Researcher: The target is ACPL_6756, a UPF0310 protein from Actinomycetota, possibly just one domain of it.

Target sequence: MKHWLGVVCRDHVRRGVERGIAQLGHGKRAGLARLAAGDGFVYYSPRTSLRDGAPLRAFTALGVVADGEIWQADEGDFQPWRRRIDYLPEVSETPIASLALAFTAQPGWGMQLRRGLVQLSEADFGRIRAAMLAVG

Starting design, a 90-residue minibinder: DKTINLLLRLLKYVLAYIPFKIKQYINFKKAVKSGKDDGDPEEEKEEFIDQMKDAFNIIREIITFYKKYKKGEATDDELNDLLYYVPLDQ

Folding the sequences together gives this model.
């Protein structure tokens, strides 16, 4: 079982949660193809929206990669690759600065977020999960 | 100048990332050679090259933004895009 961090603004996360899906890297296949059923999945949102939002820098959704294959949707001008995620329904948005993660102790760790998908250690994912499930 | 200070902080941030990822890649190669890591050397080499390309691209973006900023042509949205992934804004 692997553990994944997807990087998407909060507005896009909320739409994905409503649909039970993940979409990464402007709808590209490559990132989603790395996920396997049963893997842990968490979204991190640098901002509330893409260009006109405010800084957020928080974990915004938590789930497990569902059974089934990735697929390509057809929305006319846009054919994004998607994968189904079983999201936990009631999680606390957790500022990344509130956690002491091995990932965030690395020099320049924010540069890794530019890739849109980061593999987390089991320990770091567990810390994030515990914080998001805690009564706040 | 708060904007120039942010650009310098971002530059320092990227310059710290580069040697860290280089060391990490060197350690990976040593671990594979000694049998302690079964990772695919070709895939890790490609990932490392992409990481370095990303780092140099952001340096180029900093320079491009600075030139526009000096001309009074840079926007707040462009600055926010530049800082999107890096937690330097408050």
């Amino acid at each position: 079982m692997k553990h994944w961090l997807g990087v998407v603004c909060r507005d896009h996360v909320r739409r994905g949660v409503e649909r039970g899906i993940a979409q990464l890297g402007h709808g590209k296949r490559a990132g989603l193809a790395r996920l396997a059923a049963g893997d842990g999945f968490v979204y991190y949102s640098p901002r509330t929206s893409l260009r006109d939002g405010a800084p957020l820098r928080a974990f915004t959704a938590l789930g497990v990669v569902a059974d089934g294959e990735i697929w390509q949707a057809d929305e006319g001008d846009f054919q994004p690759w998607r994968r189904r995620i079983d999201y936990l329904p009631e999680v606390s948005e957790t500022p990344i600065a509130s956690l002491a993660l091995a990932f965030t102790a690395q020099p320049g760790w924010g540069m890794q977020l530019r890739r849109g998908l980061v593999q987390l250690s089991e320990a770091d994912f567990g810390r994030i999960r515990a914080a998001m499930l805690a009564v706040g | 100048d708060k904007t120039i200070n942010l650009l310098l902080r971002l530059l320092k941030y990227v310059l710290a990332y580069i040697p860290f990822k280089i060391k990490q890649y060197i350690n990976f190669k040593k671990a594979v050679k000694s049998g302690k890591d079964d990772g695919d050397p070709e895939e890790e080499k490609e990932e490392f090259i992409d990481q370095m390309k990303d780092a140099f691209n952001i340096i180029r973006e900093i320079i491009t933004f600075y030139k526009k900023y000096k001309k009074g042509e840079a926007t707040d949205d462009e600055l926010n895009d530049l800082l999107y992934y890096v937690p330097l804004d408050q």

Where is the site?

Modeller: It spans the target's loop from Q106 to G108, the helical stretch from W109 to R115, and a patch including V7, P46, R47, R51 and R57. All structures and binding outcomes here are computed, not measured.

Researcher: Each mutation is made in the binder, on the best design so far. Does Y85->D qualify as an improvement?

Modeller: It doesn't; predicted binding drops sharply. Y85, in the binder's final loop, packs against the target's V7, L113 and R114. Aspartate makes no lasting contact and is probably too short and polar for that partly greasy surface. New contacts form elsewhere, but backbone hydrogen bonds to the target's G110 and R57 disappear.

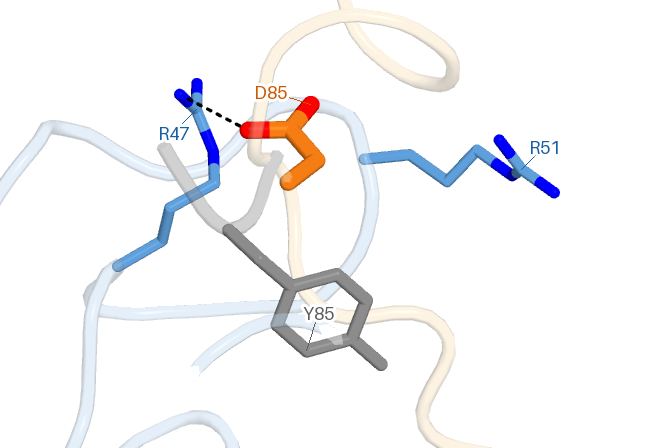
Y85->D near target R47 and R51, with the old binder laid onto the new pose, the old side chain gray, the new one orange and target residues blue. Here and below, any dashes link polar atoms that lie close in one sampled model; only those that persist from model to model count as bonds in the text.

Researcher: What does L83->E do to the strength of the complex?

Modeller: It weakens it, in the prediction. L83, in helix 3, makes a backbone hydrogen bond to the target's R57. Glutamate only grazes R47 and R57, forming no salt bridge, and the neighbouring binder Y84 loses its own bond to R57.

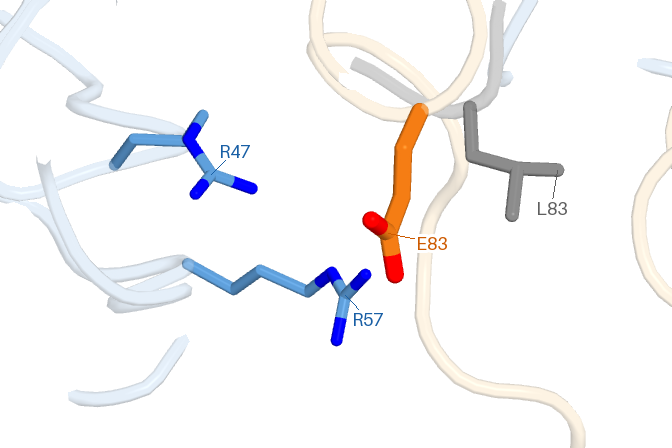
L83->E with target R47 and R57.

Researcher: With Y17->F and E47->L together, would the binder lose grip?

Modeller: No, its predicted grip tightens, making this the best design so far. In helix 1, phenylalanine keeps the tyrosine's packing on target G108 and M111 and adds Q112. In helix 2, leucine gives up the glutamate's salt bridge to target R115 and finds no stable partner. This design alone can't apportion the credit.

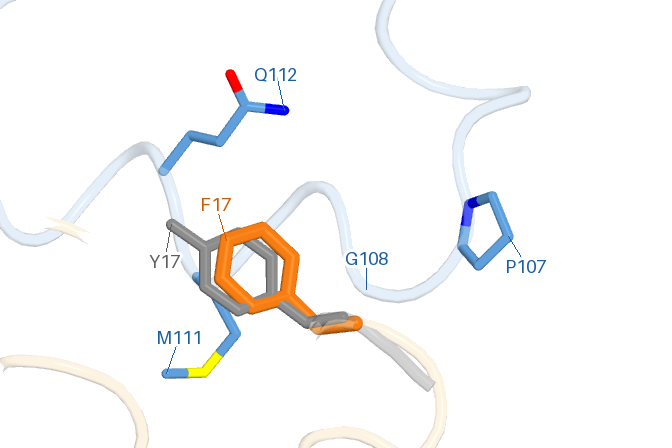
Y17->F with target P107, G108, M111 and Q112.

Researcher: Predict the consequence of F20->L for target engagement.

Modeller: Much weaker engagement is expected. F20, in helix 1, rests on the target's Q106 and P107, and with leucine the binder has no reliable placement. Aromatic rings stack well against proline, which a branched side chain may not reproduce.

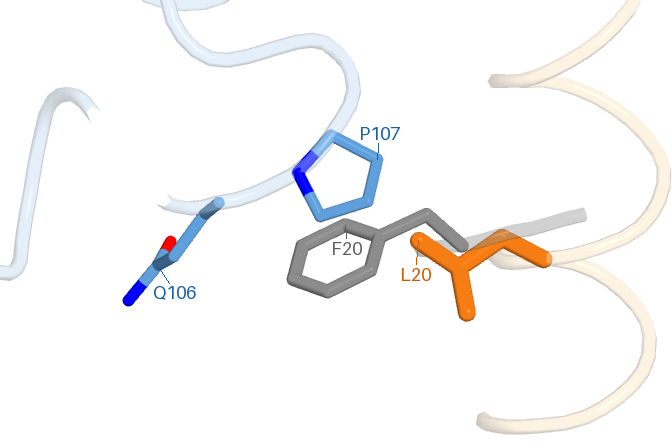
F20->L with target Q106 and P107.

Researcher: Does D77->W count as a gain?

Modeller: It doesn't; predicted binding is about flat, so it isn't kept. In helix 3, aspartate just brushes the target's R51, while tryptophan packs against it. The added contact apparently brings little.

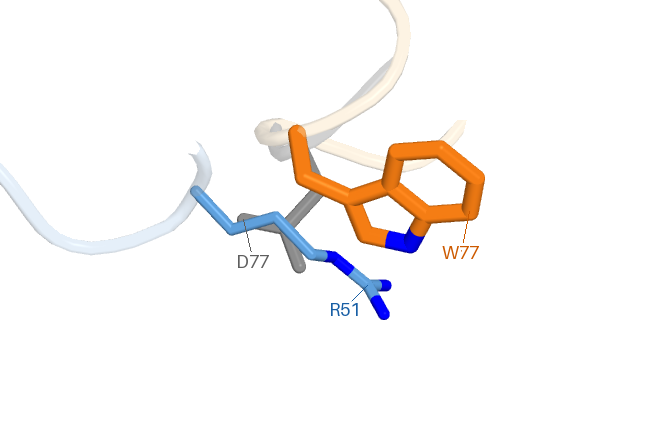
D77->W with target R51.

Researcher: How does Y13->K affect the complex's strength?

Modeller: It greatly weakens the modelled complex. Y13, in helix 1, lies against target G108, G110 and M111 and hydrogen-bonds to the G110 backbone. Lysine leaves the pose uncertain. Glycines expose a flat stretch of backbone, which plausibly suits a ring better than a flexible, charged chain.

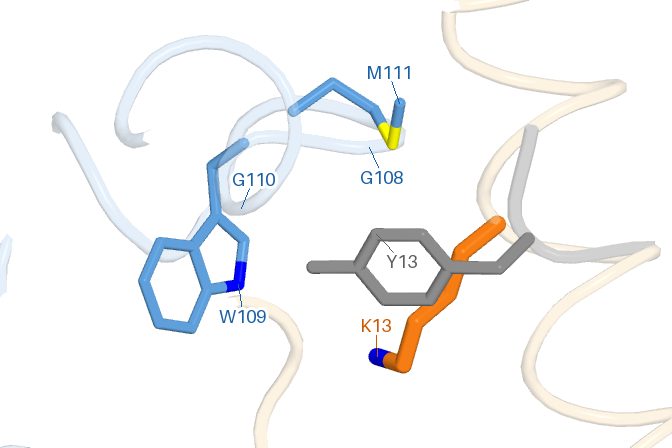
Y13->K with target G108 through M111.

Researcher: Would Y85->R with V86->Y loosen the grip?

Modeller: Yes, the predicted grip loosens greatly. The pair replaces the ring on target V7, L113 and R114, and the loop residue whose backbone bonds to target R57. No dependable pose emerges. Arginine might be repelled by R114, but either mutation could be responsible.

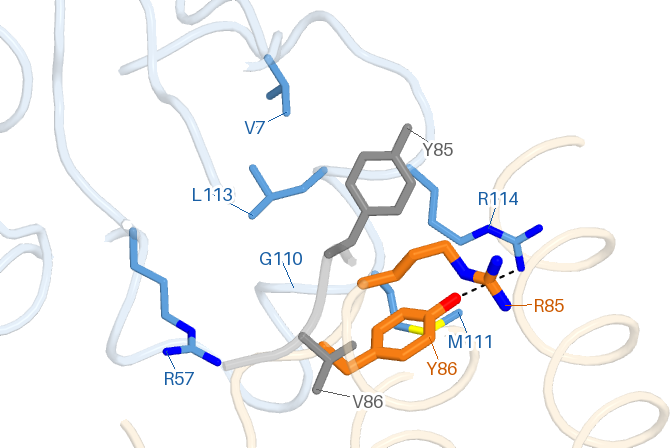
Y85->R and V86->Y with target V7, R57, L113 and R114.

Researcher: What do you predict for engagement with Y13->L?

Modeller: Probably far weaker engagement, with no settled binding position. Leucine is hydrophobic but has neither a flat ring nor a hydroxyl for the target's G110 backbone, so greasiness alone seems insufficient.

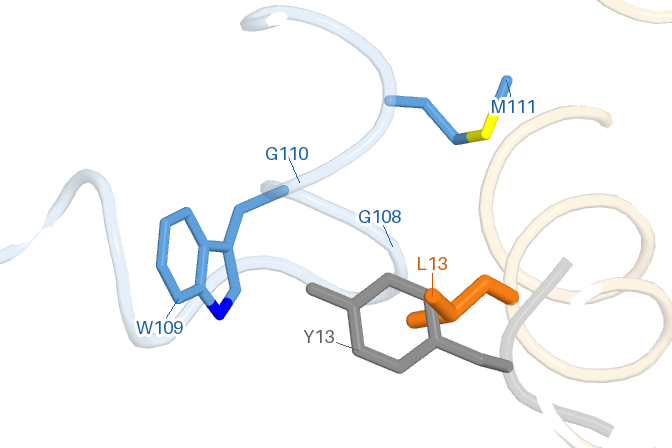
Y13->L with target G108 through M111.

Researcher: Does Y84->F with V86->D qualify as an improvement?

Modeller: It doesn't; predicted binding falls steeply, and the pose becomes unclear. Y84, in helix 3, packs on target P46, R47 and L50 and hydrogen-bonds to the C9 backbone. Like V86, it also bonds to target R57 through its own backbone. Losing the hydroxyl could hurt, as could charging position 86; the effects can't be separated.

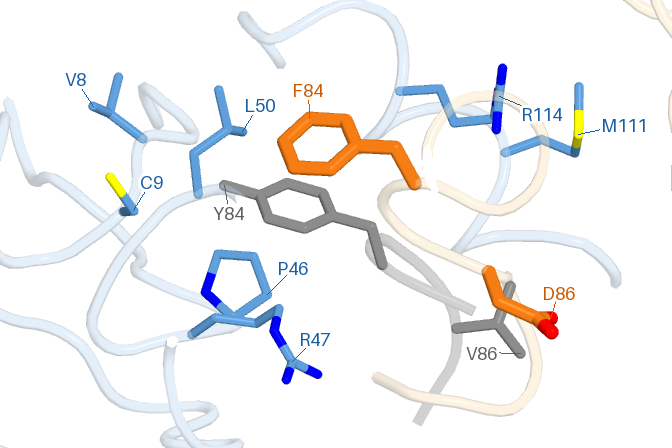
Y84->F and V86->D with target C9, P46, R47 and L50.

Researcher: What do Y13->W and V14->M do to the complex?

Modeller: They are predicted to weaken it severely. Both original residues touch the target's M111 from helix 1, and the variant has no trustworthy pose. The larger side chains may crowd that surface, though neither can be blamed individually.

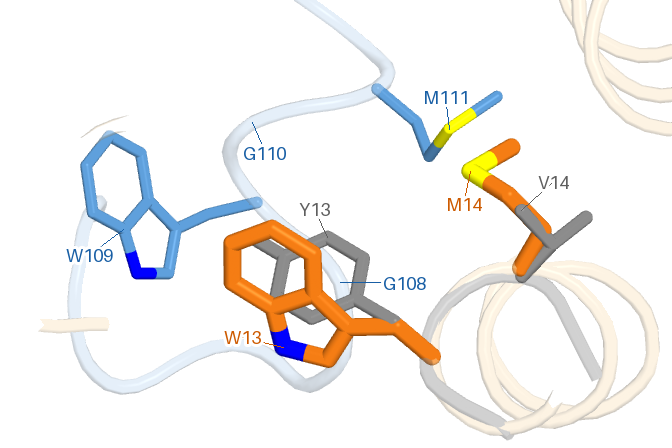
Y13->W and V14->M, laid onto the earlier design's pose, with target G108 through M111.

Researcher: Would the F20->P variant lose its hold?

Modeller: Yes, its predicted hold is much looser. Proline still touches target P107 but loses Q106, which the binder's K21 now hydrogen-bonds instead. Farther away, the binder's D81 loses its salt bridge to target R51. Proline removes the ring face, as leucine does, and may also distort helix 1.

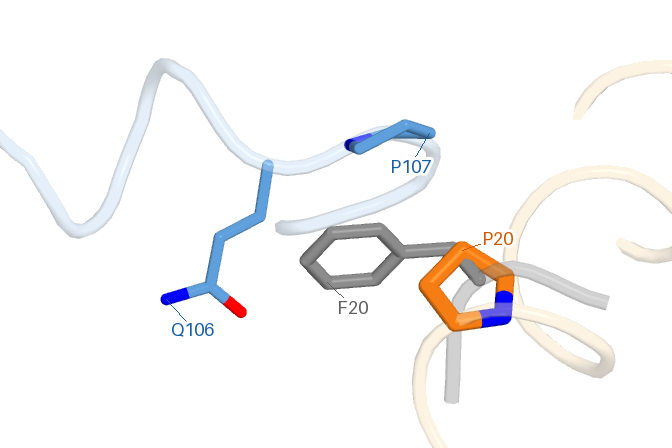
F20->P with target Q106 and P107.

Researcher: Predict engagement for Y13->E with Q51->M.

Modeller: Probably weaker. Glutamate only skims target G108, W109 and M111, without the bond to G110. In helix 2, the binder's Q51 hardly reaches target Q112, whereas methionine packs on R115. The drop is milder than with the preceding position 13 mutations, but methionine's part in that is unresolved.

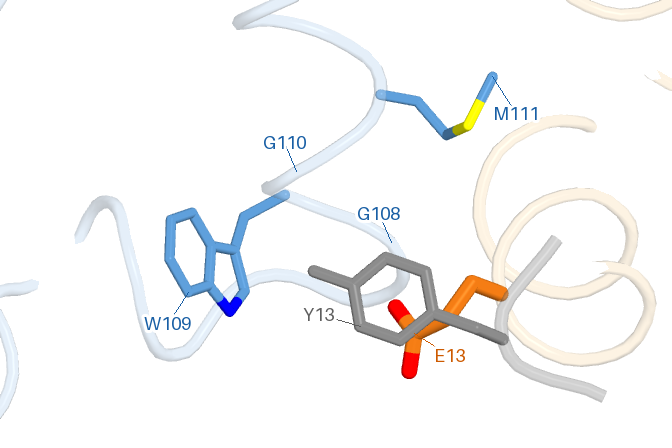
Y13->E with target G108 through M111.

Researcher: Does L83->Y with Q90->N earn a place?

Modeller: It doesn't; predicted binding hardly moves. Tyrosine loses the backbone bond to target R57, but the binder's L88 gains one, perhaps compensating. Salt bridges to target R114 and R115 also go, while the binder's L47 picks up R115. Neither residue at the binder's terminal position 90 makes a persistent contact.

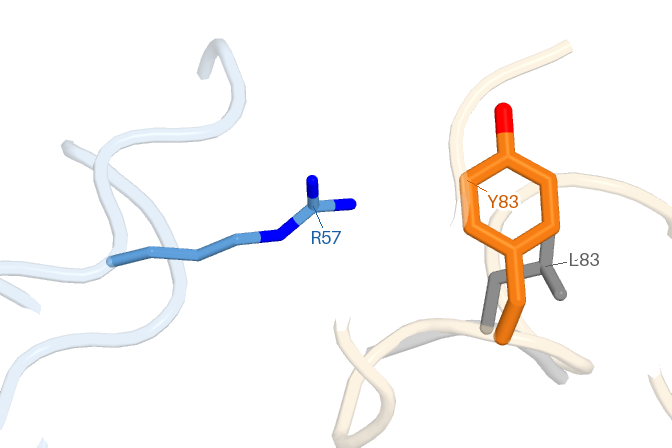
L83->Y with target R57.

Researcher: What do Y13->W and F20->M do to binding strength?

Modeller: They reduce it greatly in the prediction, leaving no convincing pose. Both rings that cover the target's Q106 to M111 stretch are replaced at once. Tryptophan again has a companion mutation, so its own effect stays uncertain.

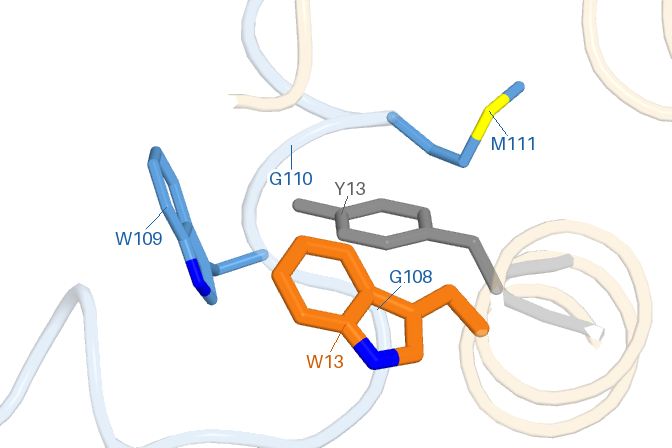
Y13->W with target G108 through M111.

Researcher: Would F17->Y cost any grip?

Modeller: Yes, the predicted grip loosens. Tyrosine retains target G108 and M111 but loses Q112. With the binder's L47 unchanged, this isolates a preference for phenylalanine at 17, perhaps because the hydroxyl has no partner and shifts the ring.

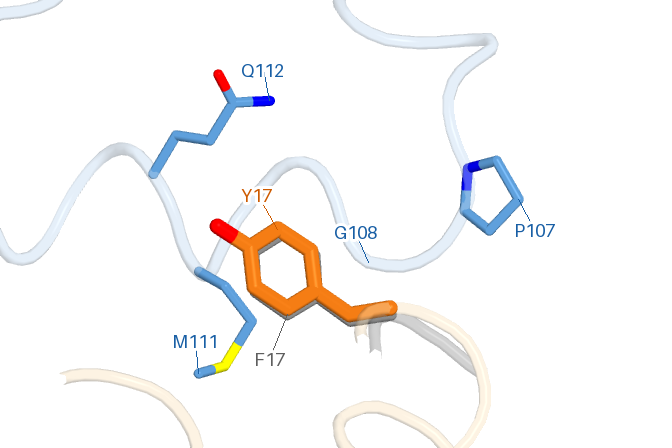
F17->Y with target P107, G108, M111 and Q112.

Researcher: Predict the consequence of I58->F.

Modeller: Probably stronger engagement, and this becomes the best design so far. In helix 2, isoleucine reaches only the target's M111 in the preceding best design; phenylalanine covers R114 as well. A ring can lie against both methionine and arginine, which may explain the gain. The binder's D54 also switches its salt bridge from R115 to R114.

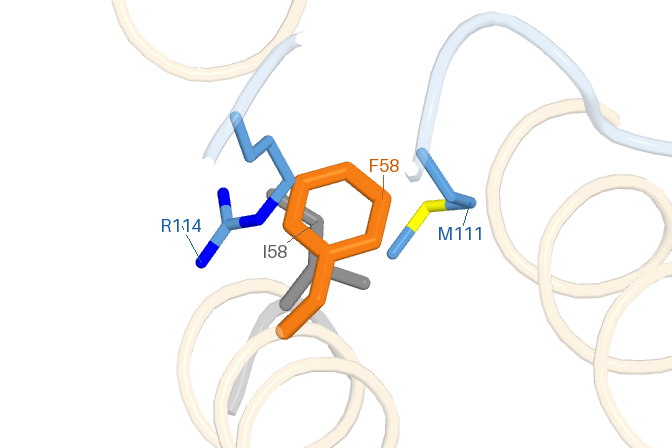
I58->F with target M111 and R114.

Researcher: Does Y13->F qualify as an improvement?

Modeller: It doesn't; predicted binding drops sharply. Phenylalanine preserves the packing on target G108, G110 and M111, but not the hydrogen bonds that tyrosine now makes to the W109 and G110 backbone. The binder's Y84 also loses its bond to R57. Only the hydroxyl is removed, suggesting that it anchors the ring.

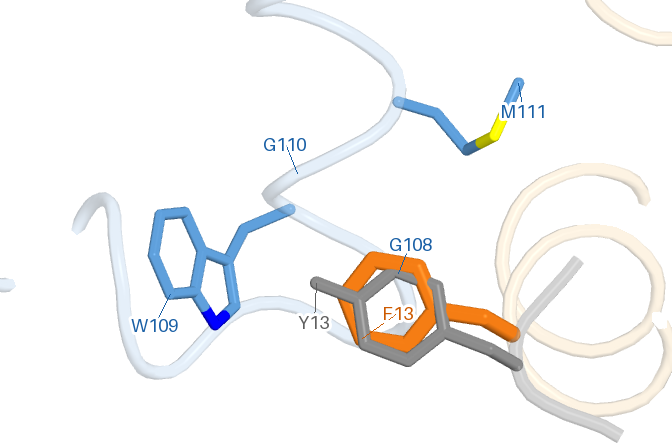
Y13->F with target G108 through M111.

Researcher: Which design is best overall?

Modeller: The one carrying Y17->F, E47->L and I58->F. It is predicted to bind far better than the start, with a confidently modelled interface in which its L47 now packs on target R115.

Final sequence: DKTINLLLRLLKYVLAFIPFKIKQYINFKKAVKSGKDDGDPEEEKELFIDQMKDAFNFIREIITFYKKYKKGEATDDELNDLLYYVPLDQ

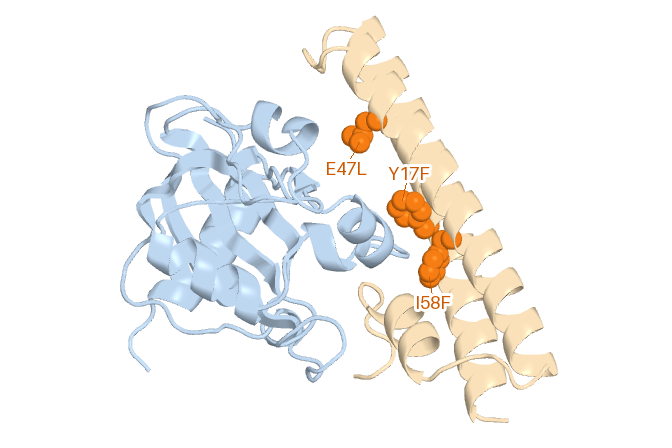
The final complex, with the target pale blue, the binder pale orange and side chains that differ from the start as orange spheres.

Researcher: So what does this target want from a binder?

Modeller: The predictions favor aromatic side chains along the target's Q106 to R114 stretch. On the binder, that means tyrosine at 13 for its ring and hydroxyl, phenylalanine at 17 and 58 around target M111, and phenylalanine at 20 against target P107. They also favor keeping Y85 on the target's V7 and L113 surface, and Y84 beside target P46, though Y84 is only changed in a pair.

Around these, the best design retains backbone bonds to target R57 and uses D50, D54, E61, D81 and D89 to pair with target arginines. Yet a nearby arginine doesn't guarantee that an acid helps: acids at 83 and 85 lower predicted binding. Avoid those, along with leucine or proline at 20 and the loss of tyrosine at 13. Extra bulk at 77 brings no clear predicted benefit.